The binder covers a patch of its target where a helical face, bearing both oily and polar side chains, lies beside a short strand and loop rich in aromatic residues. The target is a C-type lectin-like protein from the bamboo shark family, Hemiscylliidae, and the binder is a nanobody.

Target sequence: MARRYCPSGFIYFGYCYKFVLEKKTWIDAELHCQHLSPGGHLASLHGMEQNNVLAEMIRNSQNKCAPIWIGLNDVHKEGTFQWSDGSASDFMYWMKGEPNNLDGTEHCGQILFENSVQWNDARCSSPLCFLCSYKLPSPCCE

Starting binder: EVQLVESGGGVVQPGGSLRLSCVASRITSEYYIMAWYRQTPGNQRDWLATILLFDRTVYADSVKGRFTVSRDNAKNTVYLQMNSLRPEDTALYYCRDLSFDYWGQGTLVTVSS

Backbone model:
């Protein structure tokens, strides 16, 4: 079941997470994730345990691509960050001094593996590798 | 449906060691993502350790260096090795499947002199 619905990815709390080793702007990465499956998006983060698990799961693969995009962005309103999947902004793990809104332009969230997997804001136009997620059917409903 | 059965709990003296086991009823061709938690009366369940694909592990600060999580995929079993046990480690210990969010029923560990 898990392999069939989440090829080349891993499952955490009913979501398939896929690390894409291909550099894209934030918006192109978000569109890529949306095309993987209905309801696909760049991954959102909602707690320390999840943040650390996701980062550790991709650490083996990310040696060629760091930092990476997550779904955090202020595209709709500069300085106001939200998740592209529409989930609540109920957890923040910014690196000290971030977000700094450098250049006063649109910024998007990235994970920094060098700083205890904390987040940084970066220009959304930068090409980076990225982490997609999409929800899987519940196993109880098979 | 995943079914999880913990075992290995019991009574042990301070400074002692104990190994807990969690047997899962289902396995994929990949490793499970599994975690251990514990609960004392009147408190929320505290996360202790997670074992990921390729046996990568993450620990809570409170147990780092004393507890080790490992697995045997041939037996669909995840272990929690607990060393240098203290009275405050007394709790009901749970394993949890983090892929689909299933809990075991728990195994009791009592650390007392």
């Amino acid at each position: 079941m898990a392999r069939r619905y989440c090829p080349s990815g891993f499952i955490y709390f009913g979501y398939c997470y896929k690390f894409v080793l291909e550099k894209k702007t934030w918006i192109d990465a978000e569109l890529h994730c949306q095309h993987l499956s209905p309801g696909g998006h760049l991954a959102s983060l909602h707690g320390m345990e999840q943040n650390n698990v996701l980062a550790e799961m991709i650490r083996n693969s990310q040696n060629k691509c760091a930092p990476i995009w997550i779904g955090l962005n202020d595209v709709h309103k500069e300085g106001t960050f939200q998740w592209s999947d529409g989930s609540a902004s109920d957890f923040m793990y910014w690196m000290k001094g971030e977000p700094n809104n450098l250049d006063g332009t649109e910024h998007c969230g990235q994970i920094l593996f060098e700083n205890s997997v904390q987040w940084n804001d970066a220009r959304c136009s930068s090409p980076l590798c990225f982490l997609c997620s999409y929800k899987l059917p519940s196993p109880c409903c098979e | 449906e995943v079914q999880l059965v913990e075992s290995g709990g019991g009574v042990v003296q301070p400074g002692g060691s104990l190994r807990l086991s969690c047997v899962a009823s289902r396995i994929t061709s990949e490793y499970y993502i599994m975690a251990w938690y514990r609960q004392t009366p009147g408190n929320q369940r505290d996360w202790l350790a997670t074992i990921l694909l390729f046996d990568r592990t993450v620990y809570a600060d409170s147990v780092k260096g004393r507890f080790t999580v490992s697995r045997d995929n041939a037996k669909n079993t995840v272990y929690l090795q607990m060393n240098s046990l203290r009275p405050e480690d007394t709790a009901l210990y749970y394993c949890r499947d983090l892929s689909f969010d299933y809990w075991g029923q728990g195994t009791l560990v009592t650390v007392s002199s």

All structures and binding effects described here are computed, not measured. Numbering is sequential along each chain and follows no antibody scheme. Each trial alters the parent, meaning the best design so far, in one or more of its binding loops, CDR1 to CDR3.

Trial 1. Binder Leu98, in CDR3, rests against target Tyr12 and Phe13 and shares a backbone hydrogen bond with the latter. Is complex formation favoured or disfavoured by Leu98→Ala?

Prediction: Strongly favoured, and Ala98 is carried forward. Alanine keeps the same contacts while the binder shifts, bringing its Thr50 against target Tyr12 and its Tyr37 against target Glu49, and giving up some contact with target Ile11 and Met57. The smaller side chain probably lets the binder settle better against the aromatic pair.

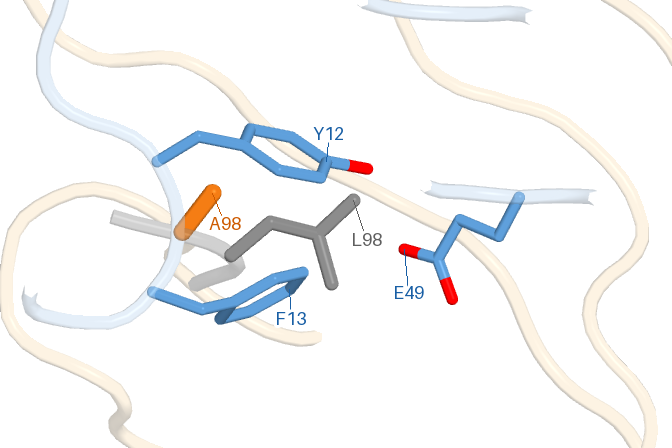
Leu98→Ala beside target Tyr12, Phe13 and Glu49, with the old side chain in gray, the new in orange and target residues in blue. The close-ups each come from a single predicted structure, whose polar contacts are dashed; only those that persist from model to model count as bonds in the text.

Trial 2. In CDR2, binder Leu52 touches target Phe10, Glu56 and Met57. Does Leu52→Ile help, hurt or make no difference?

Prediction: It helps, and Ile52 joins the parent. It keeps target Glu56 and Met57 but leaves Phe10. Binder Ser99 regains a hydrogen bond to the backbone of target Ile11, while binder Thr50 parts from target Tyr12. Branching nearer the backbone may suit this helical surface.

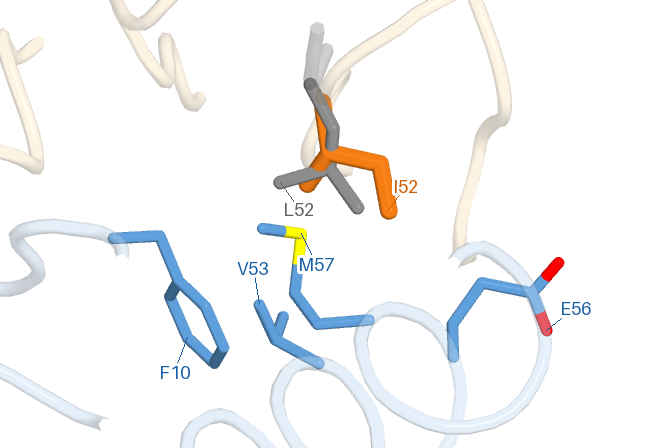
Leu52→Ile with target Phe10, Val53, Glu56 and Met57.

Trial 3. Binder Glu30 grazes target Arg3, and binder Ser99 hydrogen-bonds to the target backbone at Ile11, Phe13 and Gly14. Is the variant with Glu30→Asp and Ser99→Pro a weaker or stronger partner?

Prediction: Weaker, it appears. Asp30 makes no lasting contact, and Pro99 still touches target Ile11 but keeps only the bond to Gly14. Proline has neither a backbone NH nor a hydroxyl, a plausible cause, though the two changes are not tested separately.

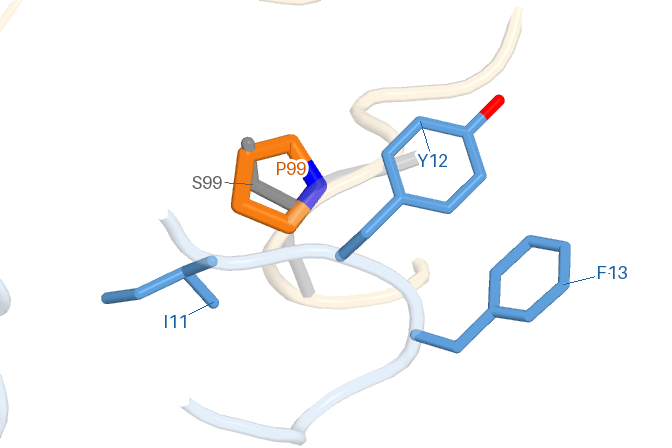
Ser99→Pro with target Ile11, Tyr12 and Phe13.

Trial 4. Binder Thr50, in CDR2, sits against target Val53. How is Thr50→Val expected to affect binding relative to the parent?

Prediction: Likely much impaired. The binder can no longer be placed reliably on the target. Valine is nearly the same shape as threonine, which suggests that the hydroxyl matters, although it makes no hydrogen bond to the target in this parent.

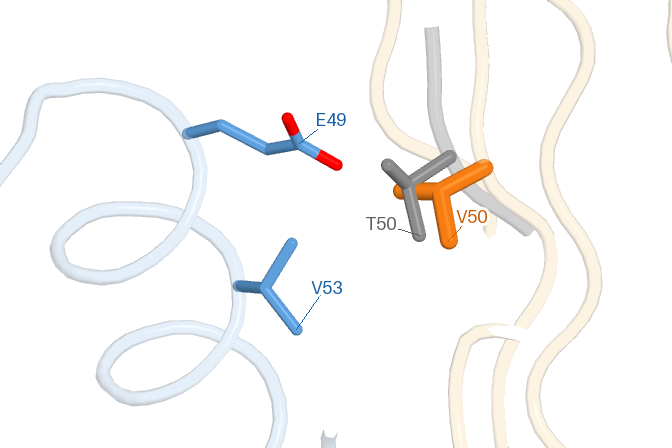
Thr50→Val with target Glu49 and Val53.

Trial 5. Binder Tyr102, at the end of CDR3, brushes target Pro139. With Tyr102→Phe, would the binder hold the target more firmly?

Prediction: No, about as firmly as before, so the parent stands. Phe102 has no consistent contact, and the lost hydroxyl seems to contribute little.

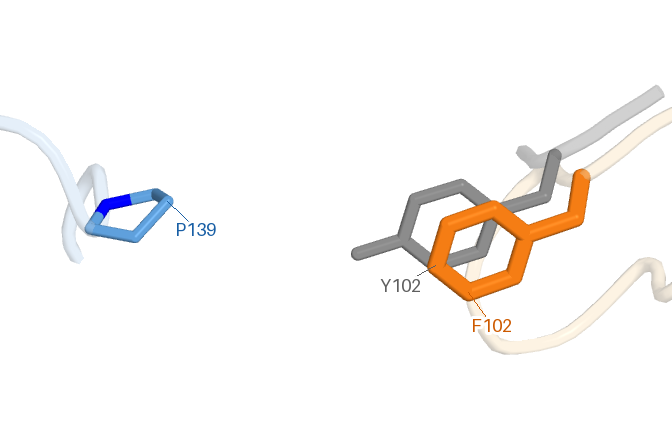
Tyr102→Phe near target Pro139.

Trial 6. Binder Asp97, in CDR3, has only glancing contact with target Phe13. Is binding worse or better with Asp97→Val?

Prediction: Worse. Val97 is just as marginal a contact. Binder Asp101 loses its packing against target Phe13, though binder Thr50 gains a hydrogen bond to target Tyr12. The aspartate may act indirectly, by shaping the loop.

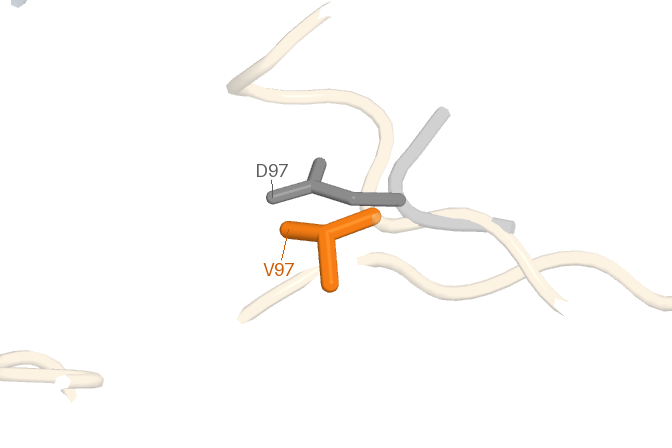
Asp97→Val, with no target residue near enough to draw.

Trial 7. Binder Leu53, in CDR2, skims target Met57 and Asn60, while binder Asp101, in CDR3, leans on target Phe13. Is complex formation favoured or disfavoured by Leu53→Pro with Asp101→Gly?

Prediction: Favoured, and both changes enter the parent. Pro53 nestles against target Met57, and its backbone hydrogen-bonds to target Asn60. Gly101 hardly reaches target Phe13, and binder Ser99 loses its bond to target Ile11. Proline may hold CDR2 in a shape that fits the helix, but this trial cannot divide the credit.

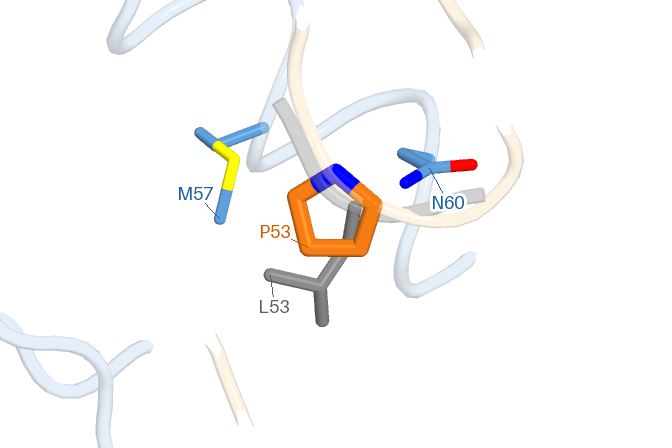
Leu53→Pro with target Met57 and Asn60.

Trial 8. Binder Tyr102 still only just reaches target Pro139. Does Tyr102→Asn help, hurt or make no difference?

Prediction: It makes little difference and is not kept. The small, polar Asn102 finds no regular partner, so the ring also seems dispensable.

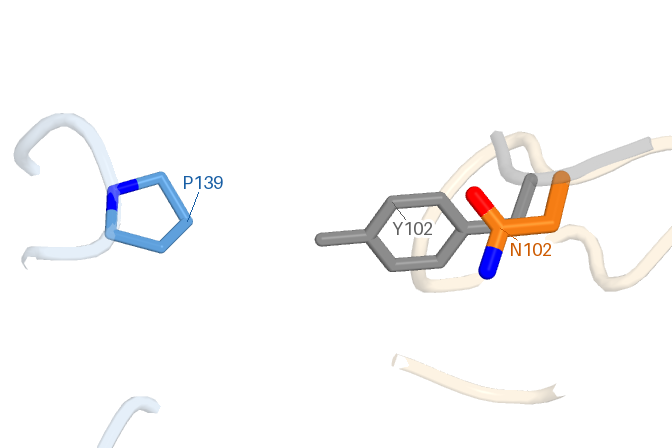
Tyr102→Asn near target Pro139.

Trial 9. Binder Thr50 remains against target Val53. Is the Thr50→Trp variant a weaker or stronger partner?

Prediction: Far weaker, it appears, with no dependable bound arrangement. Tryptophan is probably too bulky here. Since valine also fares badly, the position seems to need both threonine's small size and its polarity.

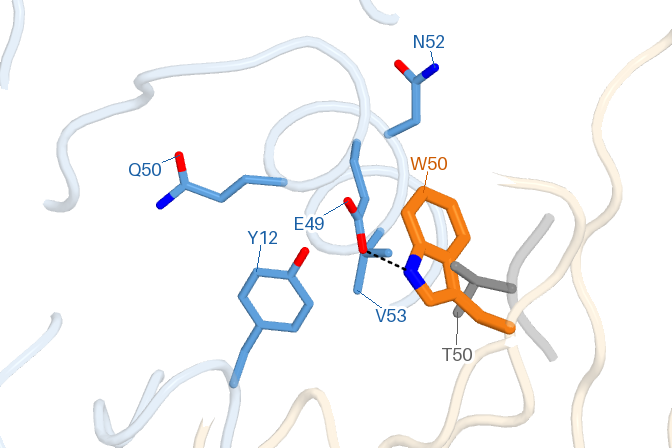
Thr50→Trp with target Tyr12, Glu49, Gln50, Asn52 and Val53.

Trial 10. Binder Ile52 now lies against target Glu56, Met57 and Asn60. What is the expected effect of Ile52→Leu relative to the parent?

Prediction: Binding is likely impaired. Leu52 keeps target Glu56 and Met57 but loses Asn60, which also loses its hydrogen bond with binder Pro53. As the two side chains are isomers, the preference presumably comes from shape.

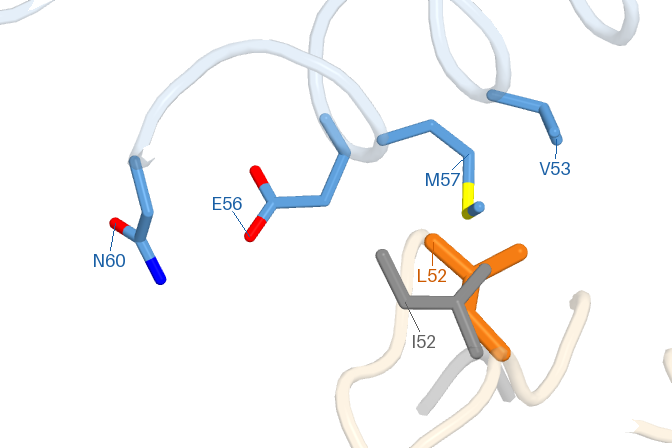
Ile52→Leu with target Val53, Glu56, Met57 and Asn60.

Trial 11. Binder Glu30, in CDR1, has no persistent contact with the target in this parent. Would Glu30→Tyr give a firmer hold?

Prediction: No, about the same, and Glu30 stays. Tyr30 does not engage the target either, which probably explains why trading a charge for a ring matters so little.

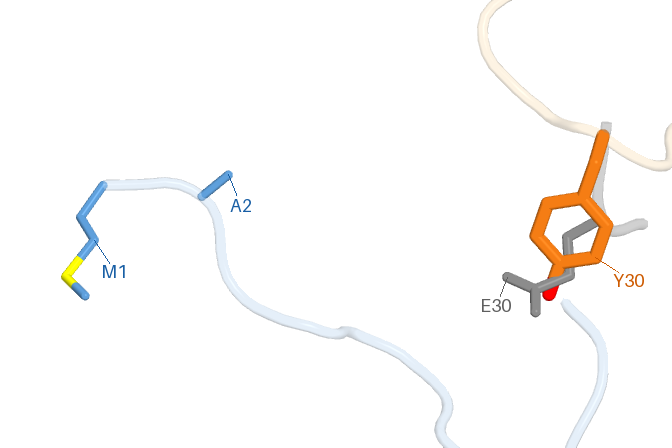
Glu30→Tyr near target Met1 and Ala2.

Trial 12. Binder Ala98 sits against target Tyr12 and Phe13, with a backbone hydrogen bond to the latter. Is binding worse or better with Ala98→Leu?

Prediction: Much worse. Leucine makes the same local contacts, but others rearrange. Binder Ile33 leaves target Tyr12, binder Pro53 loses its bond to target Asn60, and binder Arg56 approaches the similarly charged target Arg59. The extra bulk seems to displace the other loops, outweighing some added contact by CDR3.

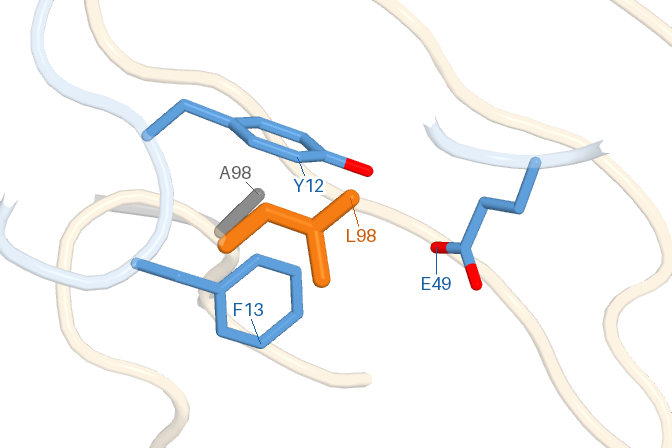
Ala98→Leu with target Tyr12, Phe13 and Glu49.

Trial 13. Binder Ile33, in CDR1, touches target Tyr12 and Met57, and binder Pro53 engages target Met57 and Asn60. Is complex formation favoured or disfavoured by Ile33→Trp with Pro53→Val?

Prediction: Strongly disfavoured. Trp33 adds target Phe10 to its contacts, while the new valine keeps target Met57 but lacks the backbone bond to Asn60. Crowding by tryptophan, loss of proline's rigidity or both could be responsible.

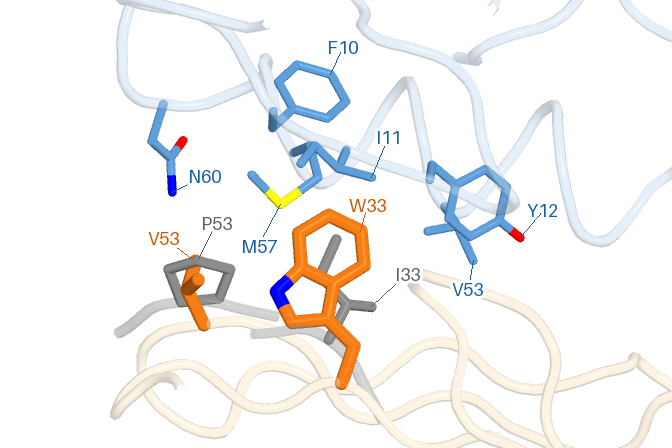
Ile33→Trp and Pro53→Val with target residues including Phe10, Tyr12, Met57 and Asn60.

Trial 14. Binder Pro53 meets target Met57 and Asn60, and binder Ala98 meets target Tyr12 and Phe13. Do Pro53→Leu and Ala98→Leu together help, hurt or make no difference?

Prediction: They hurt greatly. Both leucines keep the hydrophobic contacts, but target Asn60 loses its hydrogen bonds to binder residues 53 and 56, and binder Arg56 again nears target Arg59. Leu98 alone causes a large loss in trial 12, so the share due to Leu53 is unclear.

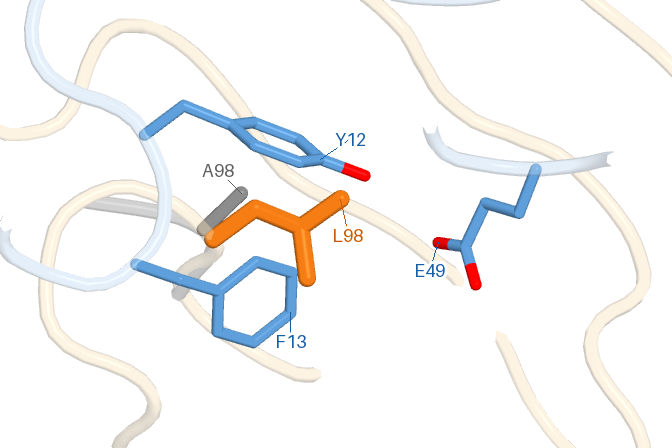
Ala98→Leu with target Tyr12, Phe13 and Glu49.

Trial 15. In the parent that now carries Pro53 and Gly101, binder Asp97 still only grazes target Phe13. Is the Asp97→Val variant a weaker or stronger partner here?

Prediction: Much weaker, it appears, and no convincing complex emerges. So faint a contact cannot explain the loss, which again hints that aspartate supports the shape of CDR3.

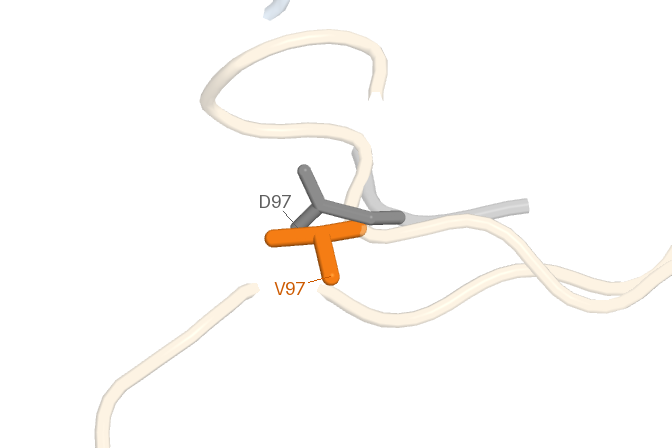
Asp97→Val, with no target residue within drawing range.

Trial 16. Binder Pro53 rests on target Met57, its backbone bonded to target Asn60. How is Pro53→Asp expected to compare with the parent?

Prediction: Binding is likely impaired. Asp53 falls out of contact, and binder Arg56 trades its salt bridge to target Glu56 and its bond to Asn60 for bonds to the target backbone. A charged, more flexible residue probably suits the oily methionine poorly.

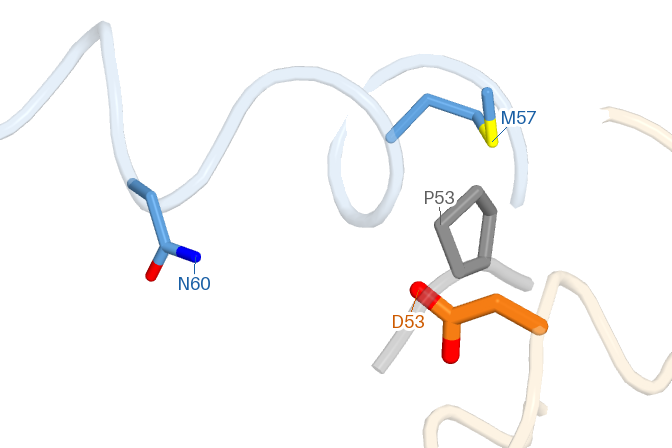
Pro53→Asp with target Met57 and Asn60.

Trial 17. Binder Phe54, in CDR2, lightly brushes target Asn60. With Phe54→Tyr, would the binder hold on more firmly?

Prediction: No, about as firmly as before, so the parent stands. Tyr54 makes the same faint contact, and its hydroxyl apparently adds nothing.

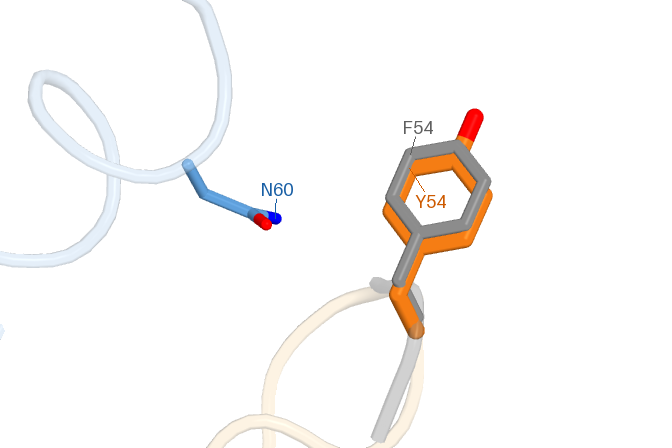
Phe54→Tyr near target Asn60.

Trial 18. Binder Tyr31, in CDR1, has no lasting target contact, while binder Ser99 pairs backbone to backbone with target Phe13 and Gly14. Is binding worse or better with Tyr31→Val and Ser99→Trp?

Prediction: Worse. Val31 stays unengaged, and Trp99 lies against target Ala2 and Ile11 without the backbone bonds. Their loss is the likelier cause, though neither change is tested alone.

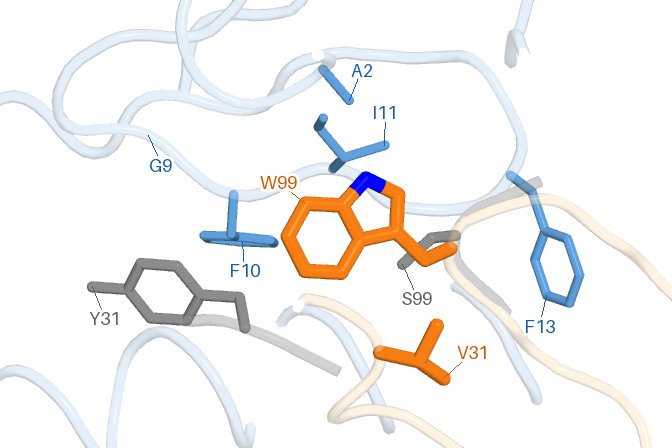
Ser99→Trp and Tyr31→Val with target residues including Ala2, Ile11 and Phe13.

The best design overall comes from trial 7 and carries Leu52→Ile, Leu53→Pro, Leu98→Ala and Asp101→Gly. It is predicted to bind far better than the starting design, and its interface is modelled with confidence.

Final binder: EVQLVESGGGVVQPGGSLRLSCVASRITSEYYIMAWYRQTPGNQRDWLATIIPFDRTVYADSVKGRFTVSRDNAKNTVYLQMNSLRPEDTALYYCRDASFGYWGQGTLVTVSS

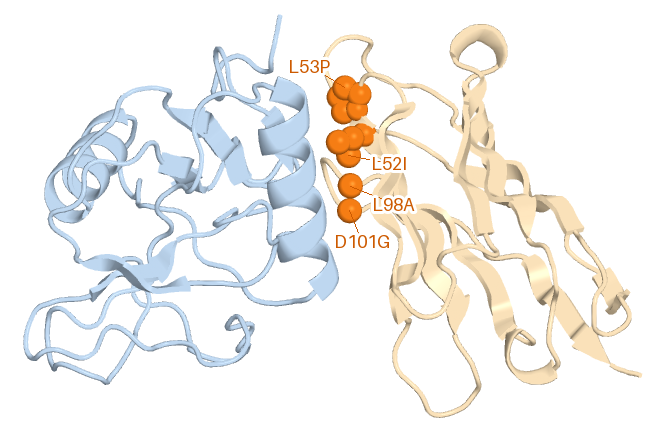
The whole final complex, with the target in pale blue, the binder in pale orange and side chains that differ from the start as orange spheres.

At target Tyr12, Phe13 and Gly14, the predictions favour a CDR3 that pairs through its backbone and carries small side chains, alanine at 98 and serine at 99. Along the helix, they favour binder Thr50 against target Val53, with binder Ile52 and Pro53 against target Met57 and Asn60. Binder Ile33 spans target Tyr12 and Met57, binder Arg56 forms a salt bridge with target Glu56, and framework Tyr37 and Trp47 meet target Glu49, though none of these is changed on its own.

In the binder, the predictions argue against leucine at 98 or 52, valine or tryptophan at 50, aspartate at 53, and valine at 97 despite that position's slight contact. Paired changes also cast doubt on proline or tryptophan at 99 and tryptophan at 33. Positions 30, 54 and 102 tolerate the single changes tried but gain nothing. Above all, the predictions favour compact, well-fitted side chains that leave the backbone hydrogen bonds intact.